Designing a nanobody against ferrous iron transport protein A

The target is ferrous iron transport protein A from the Terrabacteria group, a small protein involved in bacterial iron uptake.

Target sequence: MTPGAEGASCVPPRPLSGLPAGRRGVIARIPLEDPAMAAELAALRLLPGEPVEVIEVMPLGGPVLVQTAGGVYALGRRLAGRIEVRGDP

Starting nanobody sequence: DVQLVESGGGLVQPGGSLRLSCAASGDIFSITYMGWYRQAPGKQRELVATILTPDLKDYADSVKGRFTISRDNAKNTVYLQMNSLRPEDTAVYYCNALVRYNPDIGFVYWGQGTLVTVSS

The two are predicted to dock like this:
């Protein structure tokens, strides 16, 4: 995100689970209704404003592999569908 | 932590065969998927094959019918048998392992890579 400009393309956030491999973005929203889950996501640097890249979407309903500032993680499809990402079109 | 060590790469003629091995050590009890990825110069890394159980395997379309993934749980080792090799299979091949932390979150470990060159 460039300084002094926000949403220059006006692309709405998308679920992390809907992004193809290789796509990069910035986390826009995470689920907050479960405090234990929110604390775990924070520990992985899965927080609003943090960069994220989809490395791979594992087949047959498997997890989404993501790169964050904290490392590389596998996120189940249900959780990945509740994390929203804003990125370059 | 899980450590992954690949072996079996090398130079081979088109039409030839190679067998890659990847041995896992460390905190291996929560390993789920193991697999092989490859990255050619100037290309994106791509999934080649992945395995969870003997009955749950998947392959990239480009290698289907030529490559076979298998796993020996007693040795914590995954194998990639590569037959009918083509120049476009030239790449660094990386092993990975997915380690479950809980139902929603896991960690991903990678090996150092092994070079496969298919050239006359």
């Amino acid at each position: 995100m460039t300084p002094g400009a926000e949403g220059a393309s006006c692309v709405p956030p998308r679920p992390l689970s809907g992004l193809p491999a290789g796509r990069r973005g910035v986390i826009a929203r995470i689920p907050l209704e479960d405090p234990a889950m929110a604390a775990e996501l924070a520990a992985l640097r899965l927080l609003p404003g943090e960069p994220v890249e989809v490395i791979e979407v594992m087949p047959l309903g498997g997890p989404v592999l993501v790169q964050t500032a904290g490392g590389v993680y596998a996120l189940g499809r249900r959780l990945a569908g509740r994390i929203e990402v804003r990125g370059d079109p | 932590d899980v450590q992954l060590v690949e072996s079996g790469g090398g130079l081979v003629q088109p039409g030839g065969s190679l067998r890659l091995s990847c041995a896992a050590s460390g905190d291996i009890f929560s390993i789920t998927y193991m697999g092989w990825y490859r990255q050619a110069p100037g290309k994106q890394r791509e999934l080649v094959a992945t395995i969870l159980t003997p009955d749950l395997k998947d392959y990239a379309d480009s290698v289907k019918g030529r490559f076979t993934i298998s796993r020996d749980n007693a040795k914590n080792t995954v194998y990639l048998q590569m037959n009918s090799l083509r120049p476009e299979d030239t790449a660094v091949y990386y092993c990975n392992a997915l380690v479950r932390y809980n139902p929603d979150i896991g960690f991903v470990y990678w090996g150092q890579g092994t070079l496969v060159t298919v050239s006359s």

The site spans target strands (including Met58, Leu65 and Val72 to Leu75), loops (Pro59, Leu60, Gly76) and helices (including Glu40, Leu44 and Leu79). Numbering is sequential along each chain and follows no antibody scheme. All structures and binding effects here are computed predictions, not measurements.

Each variant mutates the reference, the best binder so far, and its mutations carry forward only if it outranks that reference.

1. Binder Phe107 rests against target Tyr73. Is arginine in place of Phe107 predicted to be harmful or helpful to the complex? Result: Harmful. Arg107 only grazes target Val72, Tyr73 and Ala74, suggesting that a flexible, charged chain is a poor substitute for aromatic packing.

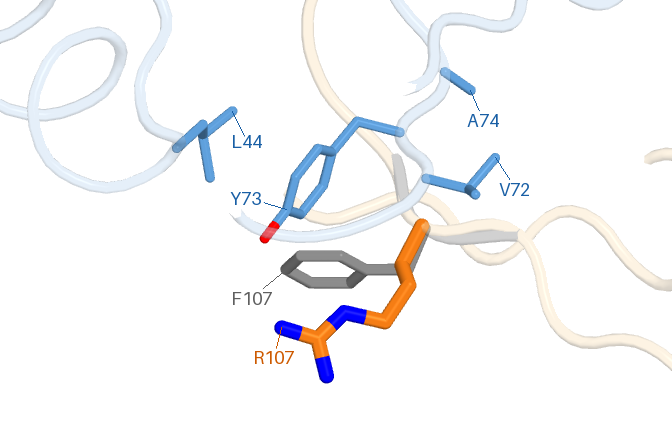
Arginine in place of Phe107 near target Val72, Tyr73 and Ala74, with the old side chain gray, the new one orange and target residues blue. Here and below, any dashes link polar atoms that lie close in one sampled model; some don't hold up in repeat predictions, and the text doesn't count them.

2. Binder Thr50 contacts target Met58 and Pro59, while Val108 sits against target Leu65, Val72 and Tyr73. How should a variant with glutamine in place of Thr50 and tyrosine in place of Val108 rank in predicted binding? Result: Far below the reference. No reliable binding arrangement emerges. Either larger side chain could crowd the target surface.

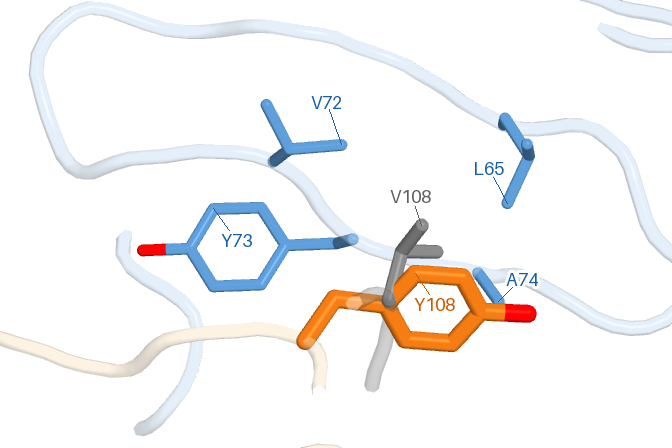
Tyrosine in place of Val108, with target Leu65, Val72 and Tyr73.

3. Binder Leu56 leans on target Leu60, and Tyr101 just brushes target Glu40. How would predicted binding shift with tyrosine in place of Leu56 and glutamate in place of Tyr101? Result: It would likely weaken. The binder's placement is uncertain, though repulsion from target Glu40 and disturbed leucine packing are both plausible causes.

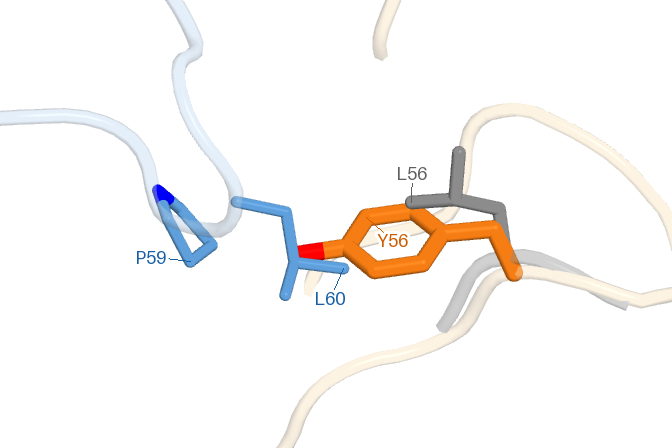
Tyrosine in place of Leu56, overlaid on the reference pose by target Pro59 and Leu60.

4. Binder Ile105 nestles against target Leu44 and Leu79. Is the variant with glutamate in place of Ile105 predicted to hold on more tightly? Result: Seemingly not; its grip loosens greatly. No convincing complex forms in the model, probably because burying a charge between leucines is costly.

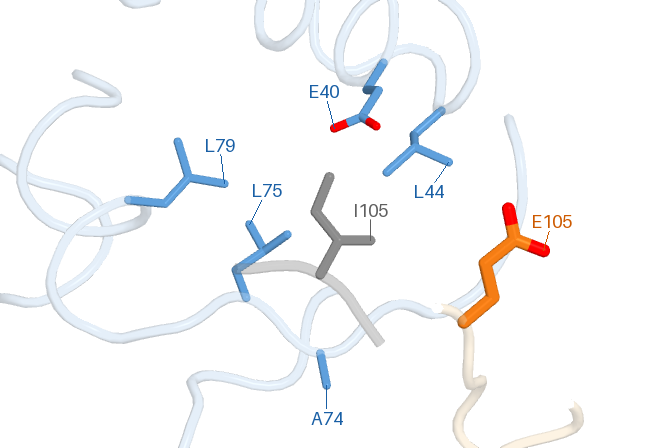
Glutamate in place of Ile105, overlaid on the reference pose by target Leu44, Leu75 and Leu79.

5. Binder Leu98 contacts target Met58 and Leu65, and Gly106 shares a backbone hydrogen bond with target Ala74. Rate valine in place of Leu98 plus lysine in place of Gly106 for predicted binding: helps, hurts, or neutral? Result: Hurts badly. The pose is unresolved. Lysine may not fit where the backbones meet, or valine may be too short to reach the target.

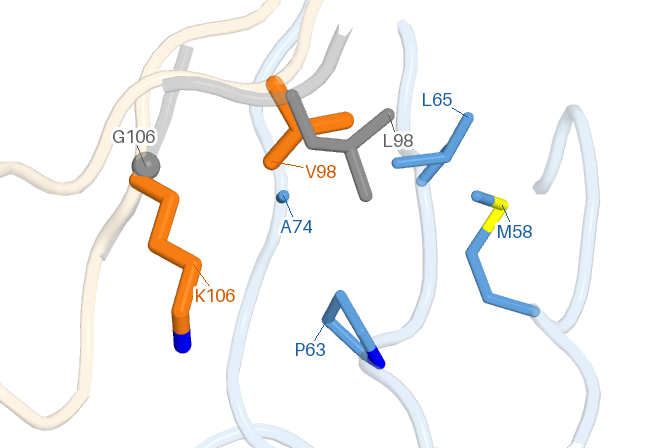
Valine in place of Leu98 and lysine in place of Gly106, with target Met58, Leu65 and Ala74.

6. Binder Tyr101 skims target Glu40, and Val108 contacts target Leu65, Val72 and Tyr73. Choose one label for the predicted effect of arginine in place of Tyr101 with isoleucine in place of Val108: beneficial, detrimental, or neutral. Result: Detrimental. Arg101 finds no lasting partner, and Ile108 hardly reaches target Val72. The binder shifts: its Tyr33 and Thr50 leave target Met58 and its Leu56 leaves target Leu60, while its Leu52 meets target Met58 and its Arg100 meets target Pro63 and Ala74. The new contacts apparently fail to compensate.

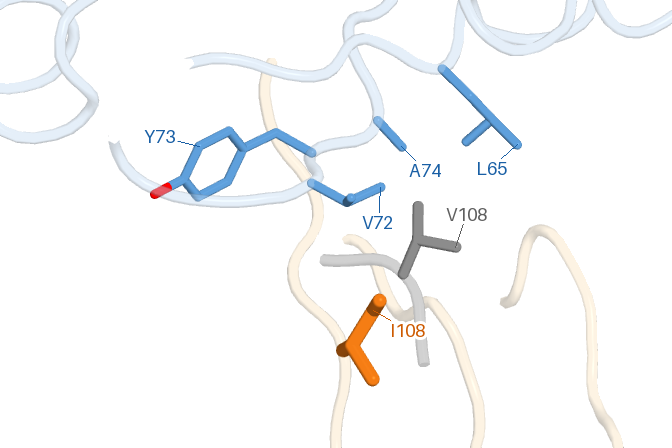
Isoleucine in place of Val108, with target Leu65, Val72 and Tyr73.

7. Binder Thr50 lies against target Met58 and Pro59, and binder Asp58 grazes that proline. Is valine in place of Thr50 with isoleucine in place of Asp58 harmful or helpful to the modelled complex? Result: Very harmful. No dependable contacts are available to explain it. Valine is close to threonine in shape, so the lost hydroxyl may matter, but either mutation could be responsible.

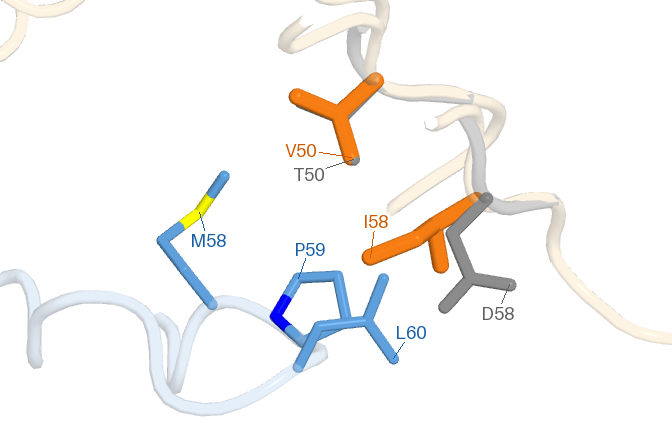
Valine in place of Thr50 and isoleucine in place of Asp58, overlaid on the reference pose by target Met58 and Pro59.

8. Binder Thr50 touches target Met58 and Pro59, and Gly106 bonds to the backbone of target Ala74. How should a variant with lysine in place of Thr50 and asparagine in place of Gly106 rank in predicted binding? Result: Far below the reference. The binder cannot be placed reliably. Both mutations add polar bulk where room may be limited.

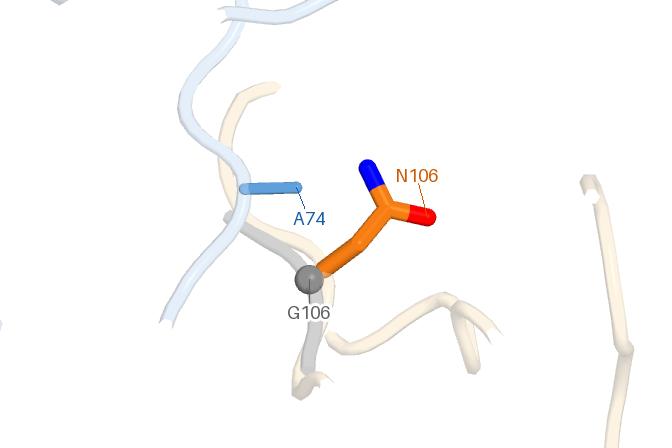
Asparagine in place of Gly106, with target Ala74.

9. Binder Thr50 meets target Met58 and Pro59; Asp104 contacts target Met37 and Leu79 and pairs backbones with target Gly76. How would predicted binding shift with isoleucine in place of Thr50 and tryptophan in place of Asp104? Result: It would likely weaken sharply. Without a trustworthy pose, crowding by either hydrophobic replacement is only a guess.

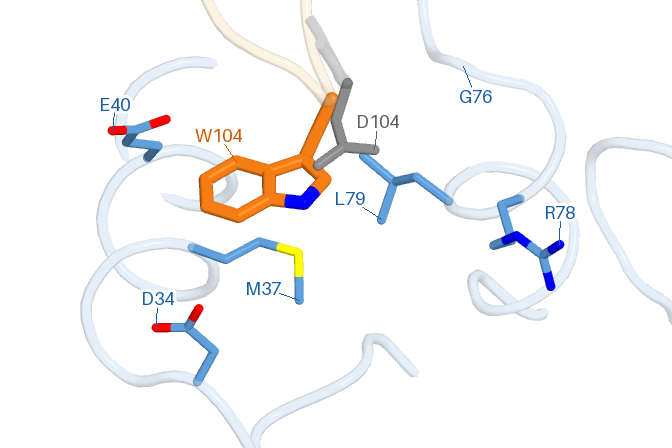
Tryptophan in place of Asp104, with target Met37, Gly76 and Leu79.

10. Binder Leu98 rests on target Met58 and Leu65, and Asn102 lightly touches target Glu40. Is the variant with glutamine in place of Leu98 and aspartate in place of Asn102 expected to hold on more tightly? Result: Seemingly not; its grip loosens greatly. Its position is unclear. Glutamine may suit the hydrophobic patch poorly, and aspartate may repel target Glu40.

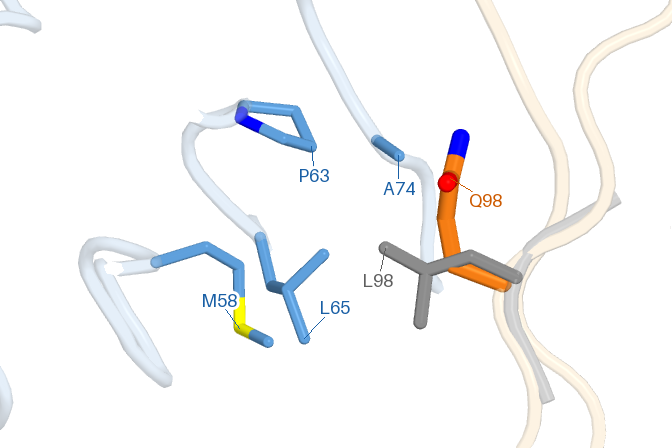
Glutamine in place of Leu98, with target Met58 and Leu65.

11. Binder Asp58 brushes target Pro59, and Phe107 lies against target Tyr73. Rate asparagine in place of Asp58 plus leucine in place of Phe107 for predicted binding: helps, hurts, or neutral? Result: Hurts badly. No settled arrangement appears. Losing the aromatic ring is a plausible cause, as in variant 1, although it is not isolated here.

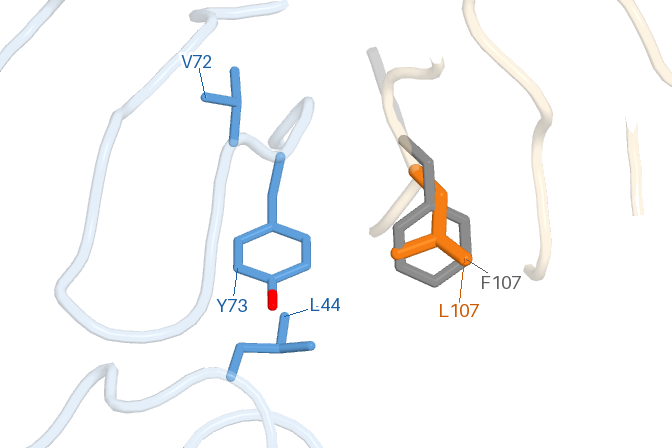
Leucine in place of Phe107, with target Leu44, Val72 and Tyr73.

12. Binder Val108 fits against target Leu65, Val72 and Tyr73. Choose one label for the predicted effect of tryptophan in place of Val108: beneficial, detrimental, or neutral. Result: Strongly detrimental. The model offers no credible pose. This single mutation suggests that being hydrophobic is not enough here, and that the double ring is too large.

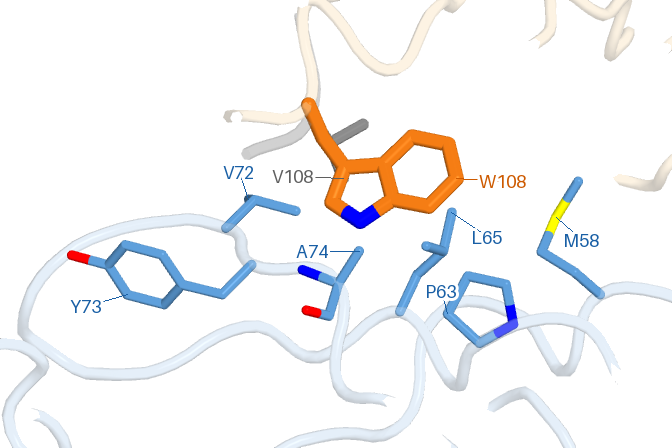
Tryptophan in place of Val108, overlaid on the reference pose by target Leu65, Val72 and Tyr73.

13. Binder Leu56 contacts target Leu60, and Gly106 pairs backbones with target Ala74. Is phenylalanine in place of Leu56 with threonine in place of Gly106 harmful or helpful to the modelled complex? Result: Very harmful. The new contacts cannot be established. Branched threonine could hinder the backbone pairing, or a ring could fit poorly at binder position 56.

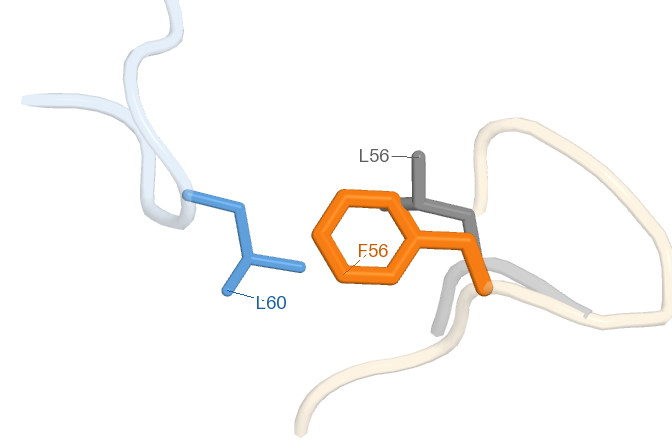
Phenylalanine in place of Leu56, overlaid on the reference pose by target Leu60.

14. Binder Asn102 grazes target Glu40, and Gly106 bonds to the backbone of target Ala74. How should a variant with serine in place of Asn102 and alanine in place of Gly106 rank in predicted binding? Result: Above the reference, so both mutations carry forward. Ser102 hydrogen-bonds to target Glu40, and Ala106 keeps the backbone bond. Binder Tyr101 gains packing with target Leu44, and Ile105 with target Leu75. However, binder Leu98 loses target Leu65, while Asp104 loses target Met37 and nears the like charge of target Glu40. The new bond and packing presumably outweigh these costs, though neither mutation can be credited alone.

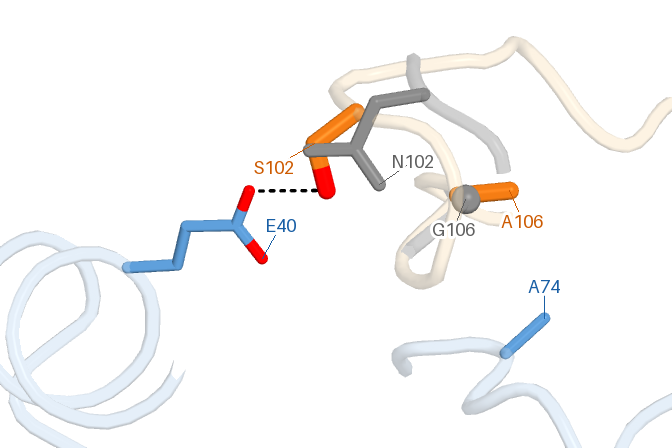
Serine in place of Asn102 and alanine in place of Gly106, with target Glu40 and Ala74.

15. Binder Leu98 now rests on target Ala74, whose backbone bonds to binder Ala106. How would predicted binding shift with valine in place of Leu98 and glutamate in place of Ala106? Result: It would likely weaken sharply. The binding geometry is undetermined. As in variant 5, either a long, charged chain at the backbone pairing or the shorter valine could be the cause.

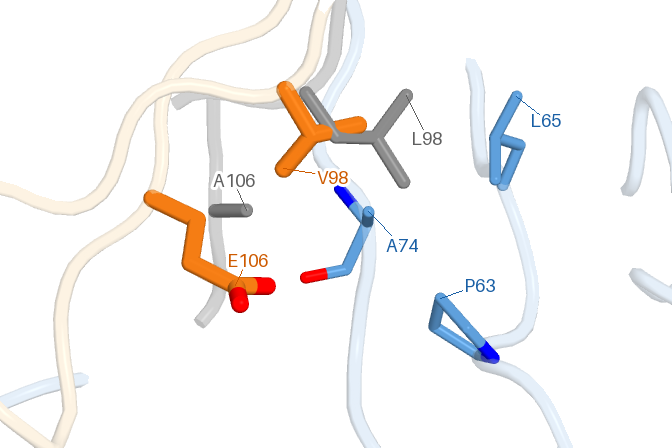
Valine in place of Leu98 and glutamate in place of Ala106, overlaid on the reference pose by target Leu65 and Ala74.

16. Binder Ile105 contacts target Glu40, Leu44, Leu75 and Leu79. Binder Val108 contacts target Leu65 and Val72 to Ala74, pairing backbones with Val72. Is the variant with asparagine in place of Ile105 and leucine in place of Val108 predicted to hold on more tightly? Result: Seemingly not; its grip loosens greatly. No firm pose results. A polar group among leucines is probably unfavorable, echoing variant 4, and Leu108 may also fit badly.

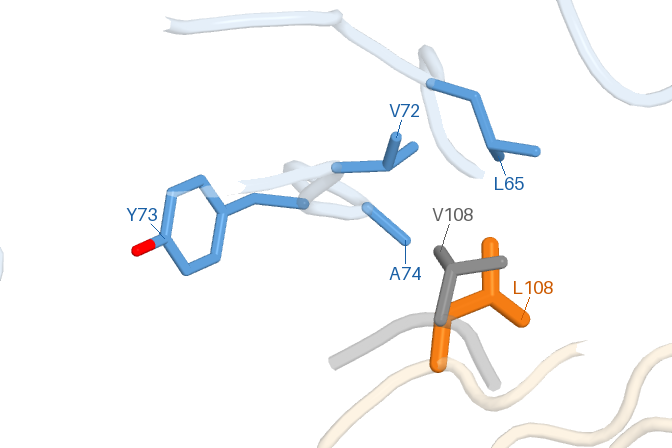
Leucine in place of Val108, overlaid on the reference pose by target Leu65, Val72 and Tyr73.

17. Binder Asp58 now lies against target Pro59. Rate tyrosine in place of Asp58 for predicted binding: helps, hurts, or neutral? Result: Helps, and this variant becomes the reference. Tyr58 keeps the proline contact, while binder Thr50 loses it. Aromatic rings often pack well against proline, so tyrosine probably offers a better surface than a carboxylate does.

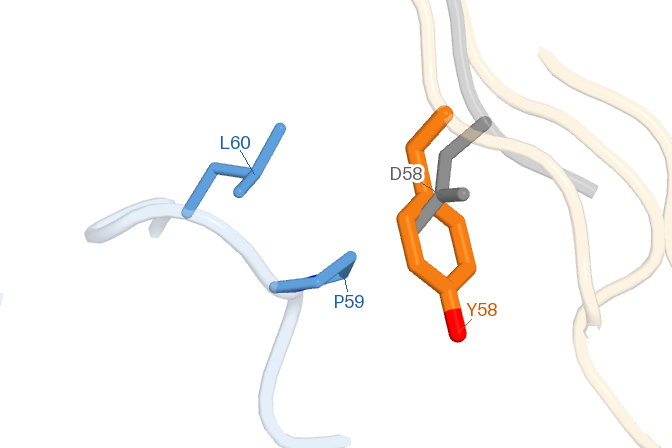
Tyrosine in place of Asp58, with target Pro59 and Leu60.

18. Binder Leu98 touches target Ala74. Binder Asp104 pairs backbones with target Gly76, forms a salt bridge with target Arg78 and contacts target Leu79. Choose one label for the predicted effect of histidine in place of Leu98 with glutamate in place of Asp104: beneficial, detrimental, or neutral. Result: Beneficial, and both join the reference. His98 reaches target Met58 and Leu65 as well as Ala74. Glu104 loses the salt bridge but keeps the other contacts and adds a hydrogen bond to the backbone of target Leu79. Broader packing, the added bond, or both may explain the gain.

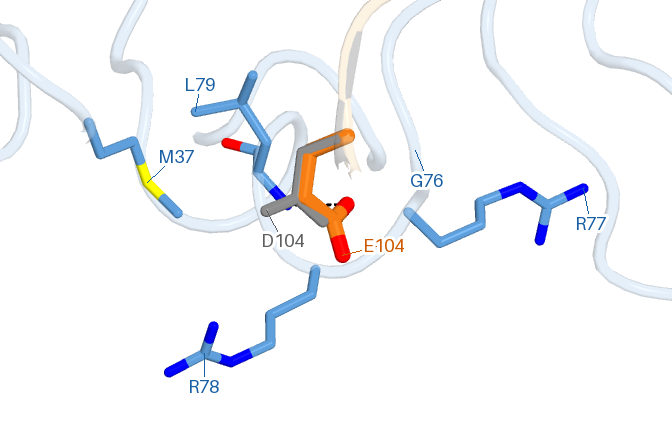
Glutamate in place of Asp104, with target Gly76, Arg78 and Leu79.

19. Binder Tyr101 presses against target Glu40 and Leu44, and Phe107 against target Leu44 and Tyr73. Is leucine in place of Tyr101 with arginine in place of Phe107 harmful or helpful to the modelled complex? Result: Very harmful. Both new residues contact target Tyr73, with Arg107 also hydrogen-bonding to it. Binder Ile105 gains target Glu40, and binder Leu47 loses target Glu56. Removing both rings from target Leu44 likely costs more than the new contacts return.

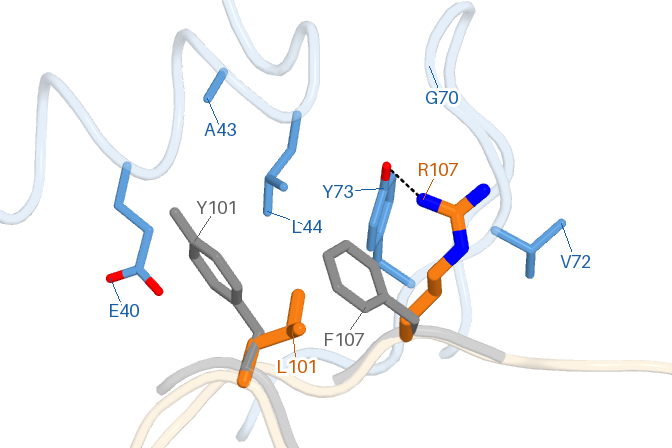
Leucine in place of Tyr101 and arginine in place of Phe107, with target Glu40, Leu44 and Tyr73.

The best design is variant 18, which ranks far above the start in predicted binding and has a confidently modelled interface. Its new residues are Tyr58, His98, Ser102, Glu104 and Ala106.

Final sequence: DVQLVESGGGLVQPGGSLRLSCAASGDIFSITYMGWYRQAPGKQRELVATILTPDLKYYADSVKGRFTISRDNAKNTVYLQMNSLRPEDTAVYYCNAHVRYSPEIAFVYWGQGTLVTVSS

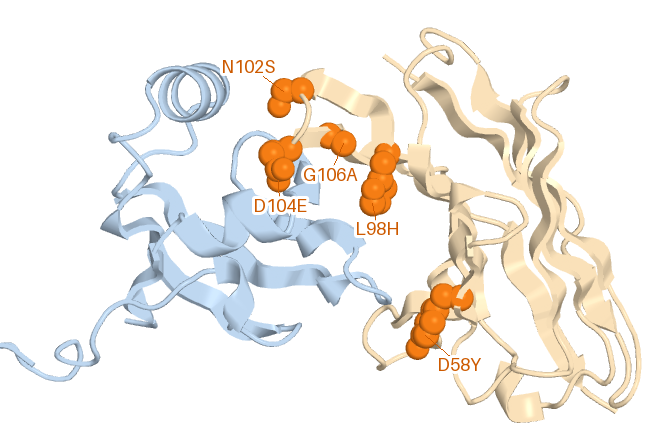
The whole final complex, with the target pale blue, the binder pale orange and side chains that differ from the start as orange spheres.

The predictions favor a binder whose CDR3, its third antigen-binding loop, carries most of the interface. Binder residues 104, 106 and 108 form backbone bonds with target Gly76, Ala74 and Val72, respectively. The favored side chains are hydrophobic Ile105 among the target's leucines, small Ala106, aromatic Phe107 against target Leu44 and Tyr73, and compact Val108 by target Leu65. Binder Tyr101 also covers target Leu44, Ser102 and Glu104 supply hydrogen bonds, and His98 packs across the strands, although these were changed only in pairs. Outside CDR3, an aromatic ring at binder position 58 suits target Pro59, binder Tyr33 and Thr50 cover target Met58, and framework Tyr37 and Leu47 meet target Glu56.

The predictions argue most directly against glutamate at binder position 105, arginine at 107 and tryptophan at 108. With less certainty, paired mutations also discourage going larger than alanine at 106, making even modest enlargements at 108, placing rings at 56, using valine or glutamine at 98, and replacing Thr50 or Tyr101.